The binder covers a patch of a PDZ domain-containing protein from Percomorphaceae, where hydrophobic strand residues lie among loops, including a long stretch near the N-terminus.

The target sequence: MSKVIQKKNHWITKVNECTLVPDACGELNVELRGGAENGEFPYVGHVGEDLLLQDGKLCEGELLLEVDGLAVPGLPLYDISALVKFCNGPIRMRTVRQG

The starting design, a 75-residue minibinder: DEEDAEELRRIVAAILDVAEERFYSLKNKGGGEKAERLINKAKKLLENSNDEALAEALDILLQLFKVIDEARRRS

The predicted pose of the binder on its target:
């Protein structure tokens, strides 16, 4: 099948929100990928089995728009990771999901 | 919902501003015309909060970051 079929998986135009909680070791158990140093929009990679969600849902492949209200596209992945690691409590993420 | 789409439009517009600043901070190398066309198309799509236009604008942003990176690597 051609690439035309993939147009059916347009982005859902409602911002997805979730709140992640670090585990006892301080880990969020989610991988972030992409970033400016790779010429990529940041997105959610592997979601660990131990992911702790206070609110919402988060799935692999979602585009990452904001972390705690700060827009992150355009930042290097290192900086985005630092924002996440710098937090001492629940972390709010805003993402976009495919339809 | 119109309110949901407007929220996304605002965020996407802010991201486009970041991409535009990054592009114009580069030395002008091959591929700059494509980036300018992508920027202008995204701006036009963002003139409203139509769901189809927003989804297309987001796809354009994904492409734009790649085009800007390619231009940067050539400079």
């Amino acid at each position: 099948m051609s690439k035309v079929i993939q147009k059916k998986n347009h982005w859902i135009t409602k911002v997805n929100e979730c709140t992640l909680v670090p585990d006892a070791c301080g880990e969020l158990n989610v991988e972030l990928r992409g970033g400016a140093e790779n010429g990529e929009f940041p997105y959610v990679g592997h979601v660990g089995e131990d992911l702790l969600l206070q609110d919402g849902k988060l799935c692999e492949g979602e585009l990452l728009l904001e972390v705690d209200g700060l827009a992150v596209p355009g930042l290097p992945l290192y900086d985005i990771s630092a924002l996440v690691k710098f937090c001492n409590g629940p972390i709010r993420m805003r993402t976009v999901r495919q339809g | 919902d119109e309110e949901d789409a407007e929220e996304l439009r605002r965020i996407v517009a802010a991201i486009l501003d970041v991409a535009e600043e990054r592009f114009y901070s580069l030395k002008n190398k091959g591929g700059g015309e494509k980036a300018e066309r992508l920027i202008n198309k995204a701006k036009k799509l963002l003139e409203n909060s139509n769901d189809e236009a927003l989804a297309e604008a987001l796809d354009i942003l994904l492409q734009l970051f790649k085009v800007i990176d390619e231009a940067r690597r050539r400079s």

Every structure and outcome here is computed by a structure prediction model, and none has been measured.

The binder's first helix sets Leu8 against the target's Thr13 and Val15, Ile11 against its Leu65, and Ile15 against its Phe41 and Pro73. From the third helix, binder residues Leu58, Leu62 and Phe65 gather around the same Phe41, while Asp51 and Asp59 hydrogen-bond to the target's Thr13 and Trp11, respectively. This design is the first lead, and each variant is built on the current lead and compared with it.

## Variant 1: D59N

D59N is predicted to be neutral and is not kept. Asparagine preserves the aspartate's hydrogen bond to target Trp11 and adds one to the backbone of target Asn9. The negative charge therefore seems dispensable, though the extra bond brings no evident gain.

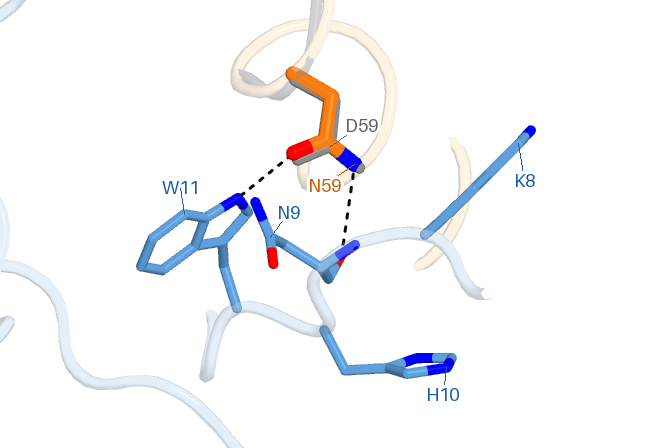
D59N, with the old side chain in gray, the new one in orange, and target residues Lys8, Asn9, His10 and Trp11 in blue. Only one of the repeated predictions is pictured each time, with dashes for its possible hydrogen bonds; the text counts only contacts that most of the models share.

## Variant 2: R22K and L58T

Together, R22K and L58T come out far behind in the prediction. In the lead, Arg22 hydrogen-bonds to the backbone of target Gly74, and Leu58 nestles among the target's Trp11, Phe41, Leu63 and Val96. The variant cannot be placed reliably. A small, polar threonine may suit that greasy site poorly, but either change could be responsible.

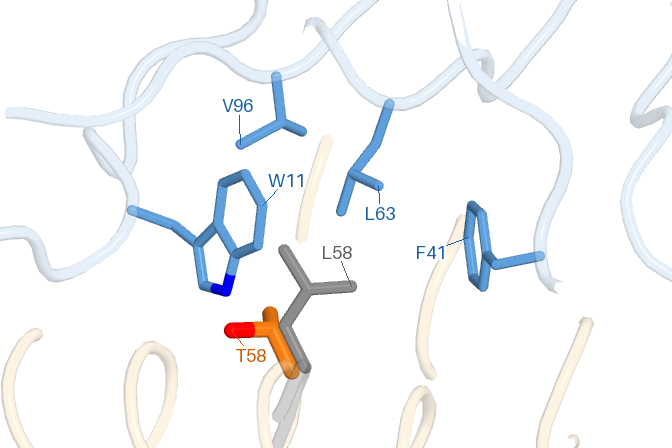
L58T, laid onto the earlier design's pose, with target Trp11, Phe41, Leu63 and Val96.

## Variant 3: D51E and D59A

Combining D51E with D59A is predicted to diminish binding sharply. Glutamate lengthens the side chain that bonded to target Thr13, and alanine removes the group that bonded to target Trp11. Both polar links may suffer, but there is no trustworthy pose in which to check.

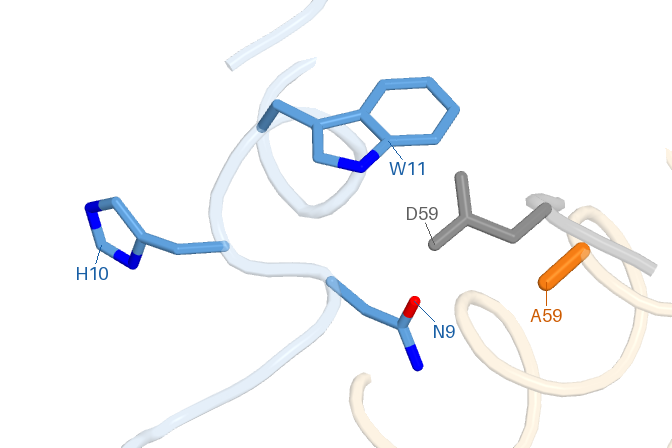
D59A beside target Asn9, His10 and Trp11.

## Variant 4: A5E

With A5E, in the first helix, predicted binding is about the same, so the lead stays. Alanine only grazes target Thr13, whereas glutamate rests against it. Binder Leu54 also comes into contact with that threonine as binder Asp51 loses its hydrogen bond to it, so gains and losses may cancel.

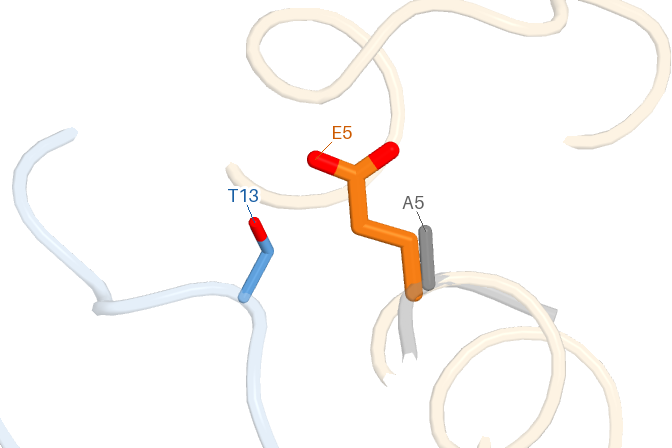
A5E next to target Thr13.

## Variant 5: A55N

A55N comes out ahead in the prediction and becomes the current lead. This third-helix alanine hardly reaches the target's Trp11 and Thr13. Asparagine lies against target His10 and Trp11 and hydrogen-bonds to the Trp11 backbone, a natural pairing of an amide with a loop's main chain and the likely source of the gain. Nearby, binder Leu54 now meets target Thr13, while binder Leu58 leaves target Val96.

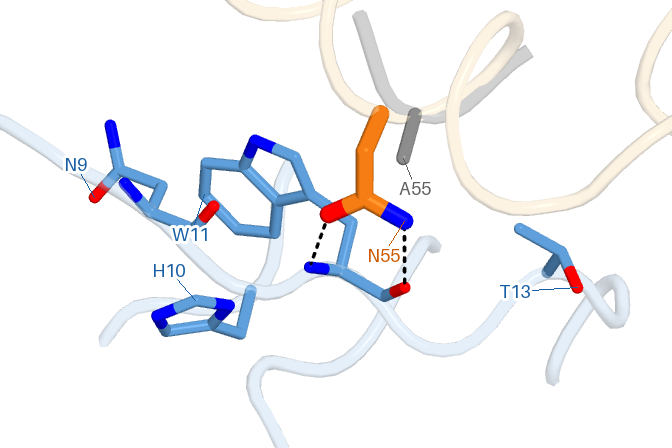
A55N with target Asn9, His10, Trp11 and Thr13.

## Variant 6: D59R

D59R is predicted to be strongly deleterious. In the current lead, Asp59 hydrogen-bonds to both Asn9 and Trp11 of the target; with arginine, no dependable binding arrangement emerges. Since uncharged asparagine was tolerated earlier, the trouble is probably arginine's length or its positive charge beside a lysine-rich loop.

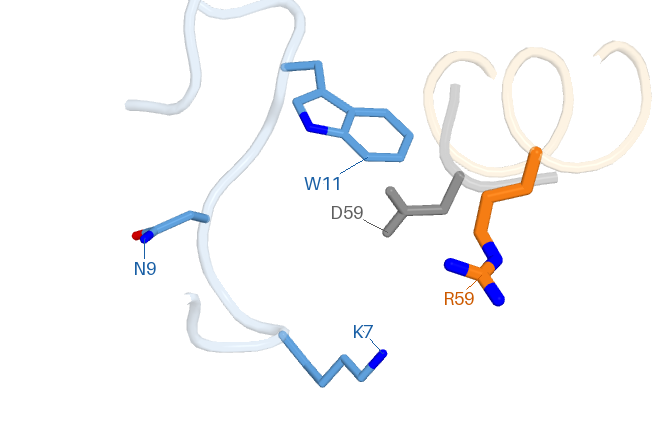
D59R near target Lys7, Asn9 and Trp11.

## Variant 7: L62E and F65L

With L62E and F65L, predicted binding is much weaker. Both positions still touch target Phe41, but 62 loses target Leu63, and 65 loses target Pro73 and Gly74. The hydrogen bonds from binder Asp59 to target Trp11 and from the binder's Lys66 backbone to target Gly39 also disappear, although binder Ile11 gains contacts. A charge on a hydrophobic surface and a missing aromatic ring are both plausible causes.

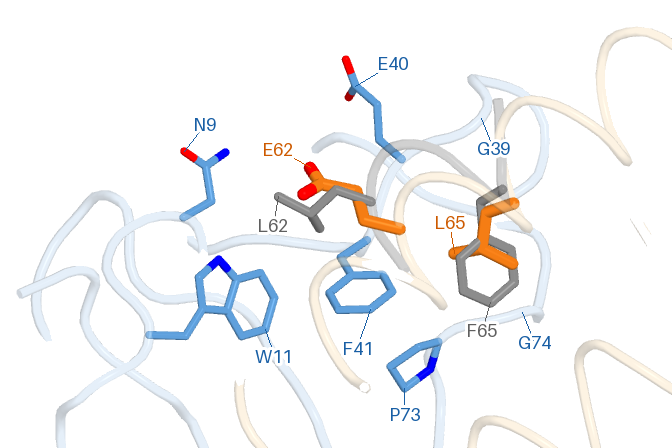
L62E and F65L, with target residues including Trp11, Gly39, Phe41, Pro73 and Gly74.

## Variant 8: N55R

N55R falls far behind the current lead in the prediction. Asparagine fitted against target His10 and Trp11 and bonded to the backbone there, whereas the arginine variant has no reliable placement. A long, positive side chain probably cannot reproduce that close fit.

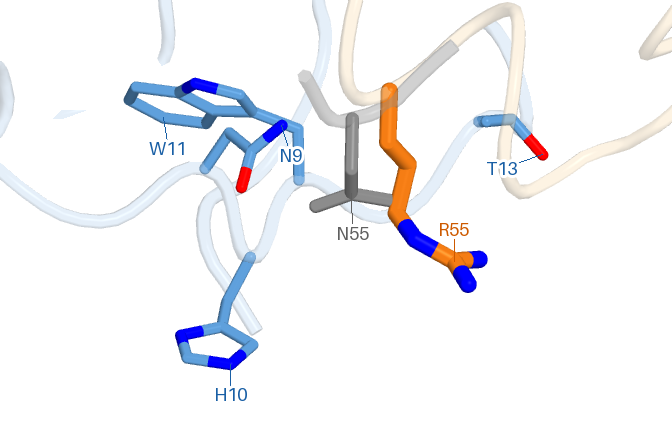
N55R alongside target Asn9, His10, Trp11 and Thr13.

## Variant 9: I11A

I11A is predicted to diminish binding greatly. Isoleucine reaches from the first helix to Leu65 on a target strand, and alanine scarcely brushes it. This single change suggests that covering the leucine with a substantial hydrophobic side chain matters a great deal.

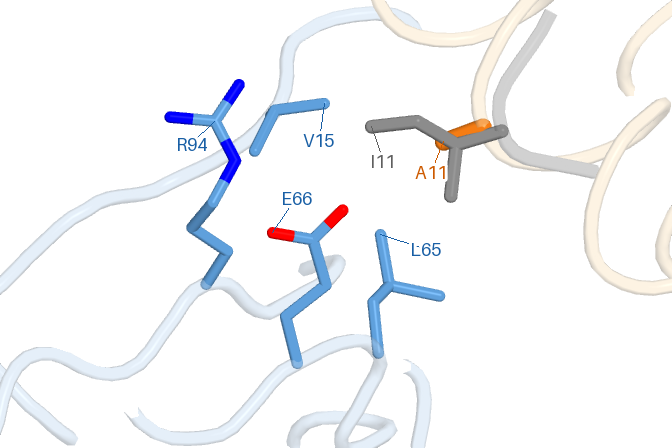
I11A with target Val15, Leu65, Glu66 and Arg94.

## Variant 10: I15V

I15V comes out level in the prediction and is not carried forward. Valine is a carbon smaller but still contacts target Phe41 and Pro73, so isoleucine's full bulk appears unnecessary. Elsewhere, binder Asp59 gains a bond to the backbone of target Asn9, and binder Leu61 loses touch with target Phe41.

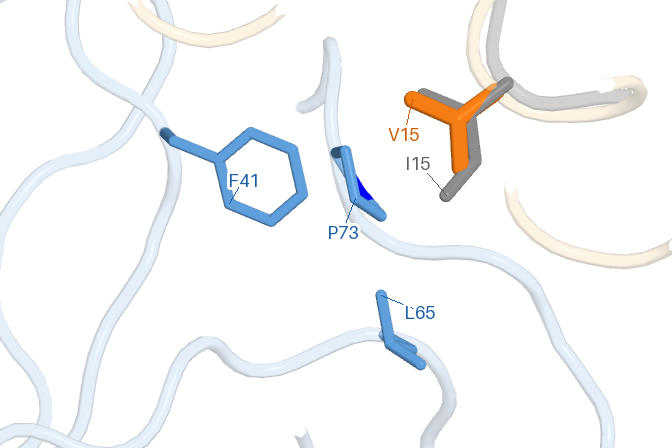
I15V beside target Phe41, Leu65 and Pro73.

## Variant 11: L8W and D69Q

The pair L8W and D69Q is predicted to be highly deleterious. In the lead, Leu8 lies on the target's Thr13 and Val15, and Asp69 on its Gly39. The variant's pose is too uncertain to interpret. Tryptophan may be too bulky for the leucine's place, but its effect cannot be separated from the glutamine's.

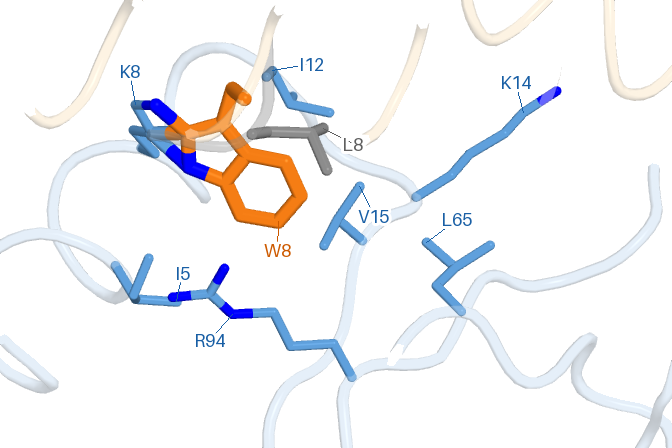
L8W among target residues including Ile12, Lys14, Val15 and Leu65.

## Variant 12: L8N and I15Y

L8N with I15Y gives far weaker predicted binding, and the binder finds no convincing position. Asparagine puts a polar group where leucine covered target Val15, while tyrosine brings a large ring to the spot beside target Phe41 and Pro73. Lost hydrophobic contact, crowding or both could be at work.

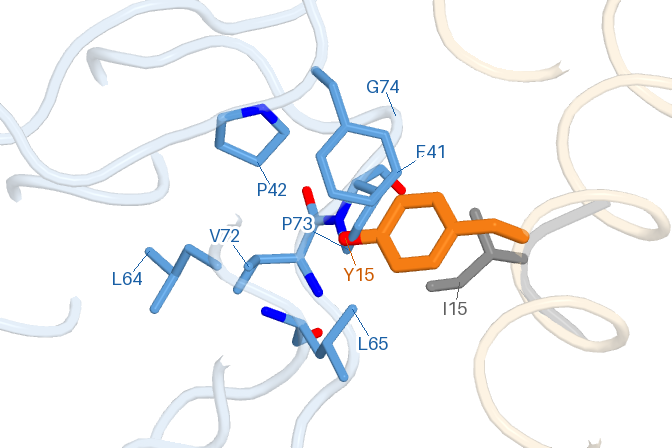
I15Y, laid onto the earlier design's pose, with target residues including Phe41, Leu65 and Pro73.

## Variant 13: D4F and L58I

D4F and L58I together come out far behind in the prediction. The lead has Asp4 against target Lys14 and Leu58 against target Trp11; the new contacts cannot be assigned with confidence. Phenylalanine removes a negative charge near the lysine, and isoleucine branches closer to the helix backbone than leucine. Either might spoil the fit.

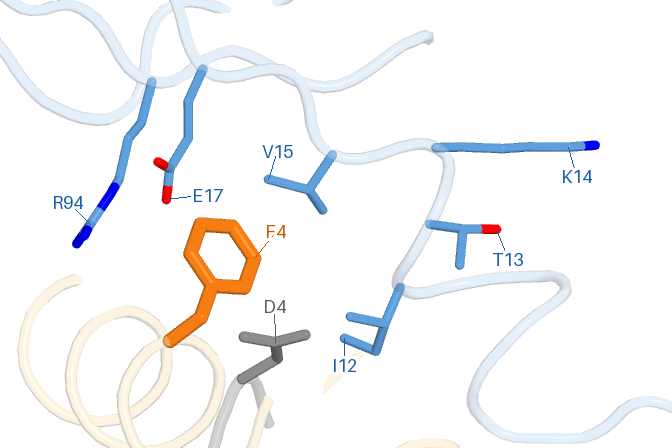
D4F with target residues including Thr13, Lys14, Val15 and Arg94.

## Variant 14: L54A

For L54A, predicted binding is much weaker. Leucine sits against target Thr13, while alanine makes no consistent target contact. Binder Asp51 also loses its bond to Thr13, and binder Leu61 leaves target Phe41. Although binder Leu58 picks up target Phe41, Leu63 and Val96, this does not compensate. Leu54 may help seat the third helix against the loop.

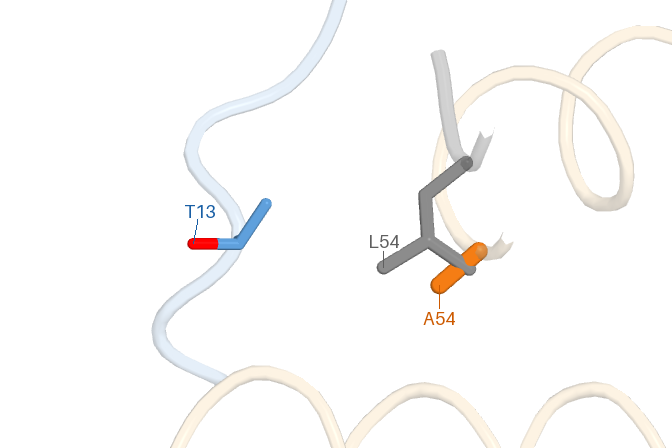
L54A next to target Thr13.

## Variant 15: L62A

L62A is predicted to be neutral, and the lead is unchanged. Leucine contacts target Phe41 and Leu63, whereas alanine only skims target Gly39 and Phe41. Binder Leu58 moves onto Phe41, perhaps compensating, as binder Ile15 leaves it. The bond from binder Asp59 to target Trp11 is lost too, so that bond does not appear essential on its own.

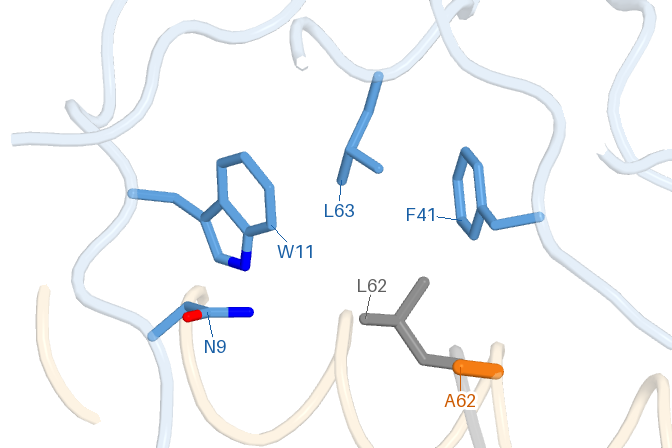
L62A with target Asn9, Trp11, Phe41 and Leu63.

## Variant 16: I15A and D59N

I15A plus D59N is predicted to boost binding, and both changes are kept. Ala15 retains target Pro73 but gives up target Phe41. Asn59 keeps the bonds to target Asn9 and Trp11 and adds one to the Asn9 backbone, while binder Phe65 gains contact with target Glu40. D59N alone was neutral in the starting design, so the benefit could come from Ala15, from the pair, or from Asn59 now having Asn55 nearby.

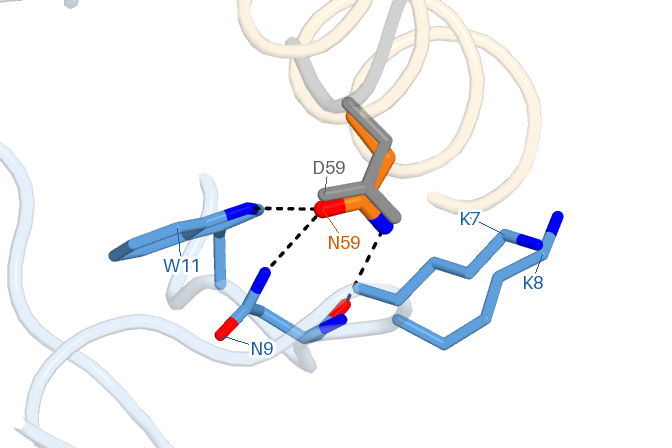
D59N beside target Lys7, Lys8, Asn9 and Trp11.

## The resulting design

The best design carries I15A, A55N and D59N. It comes out far ahead of the start in the prediction, with a confidently modelled interface.

Its sequence: DEEDAEELRRIVAAALDVAEERFYSLKNKGGGEKAERLINKAKKLLENSNDEALNEALNILLQLFKVIDEARRRS

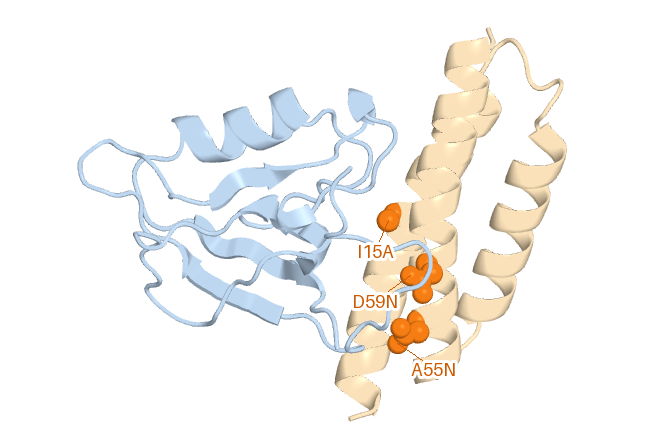
The whole final complex, with the target in pale blue, the binder in pale orange, and the side chains changed by I15A, A55N and D59N as orange spheres.

## What this target wants

The predictions favor substantial hydrophobic side chains at binder positions 11 and 54, facing target Leu65 and Thr13, and alanine at either is very costly. Binder Leu8, Leu58 and Phe65 also look worth keeping, although they were only changed alongside other residues. Bulk is not needed everywhere: position 62 tolerates alanine, and position 15 accepts valine or, alongside Asn59, alanine.

Along the target loop from Asn9 to Trp11, the predictions favor short polar side chains that can hydrogen-bond to the backbone. Asparagine at binder position 55 is the clearest case, and position 59 takes aspartate or asparagine. Avoid arginine at both. On the weaker evidence of paired changes, also be wary of large aromatic rings at binder positions 8 and 15, and of polar or charged replacements for the leucines at 8, 58 and 62.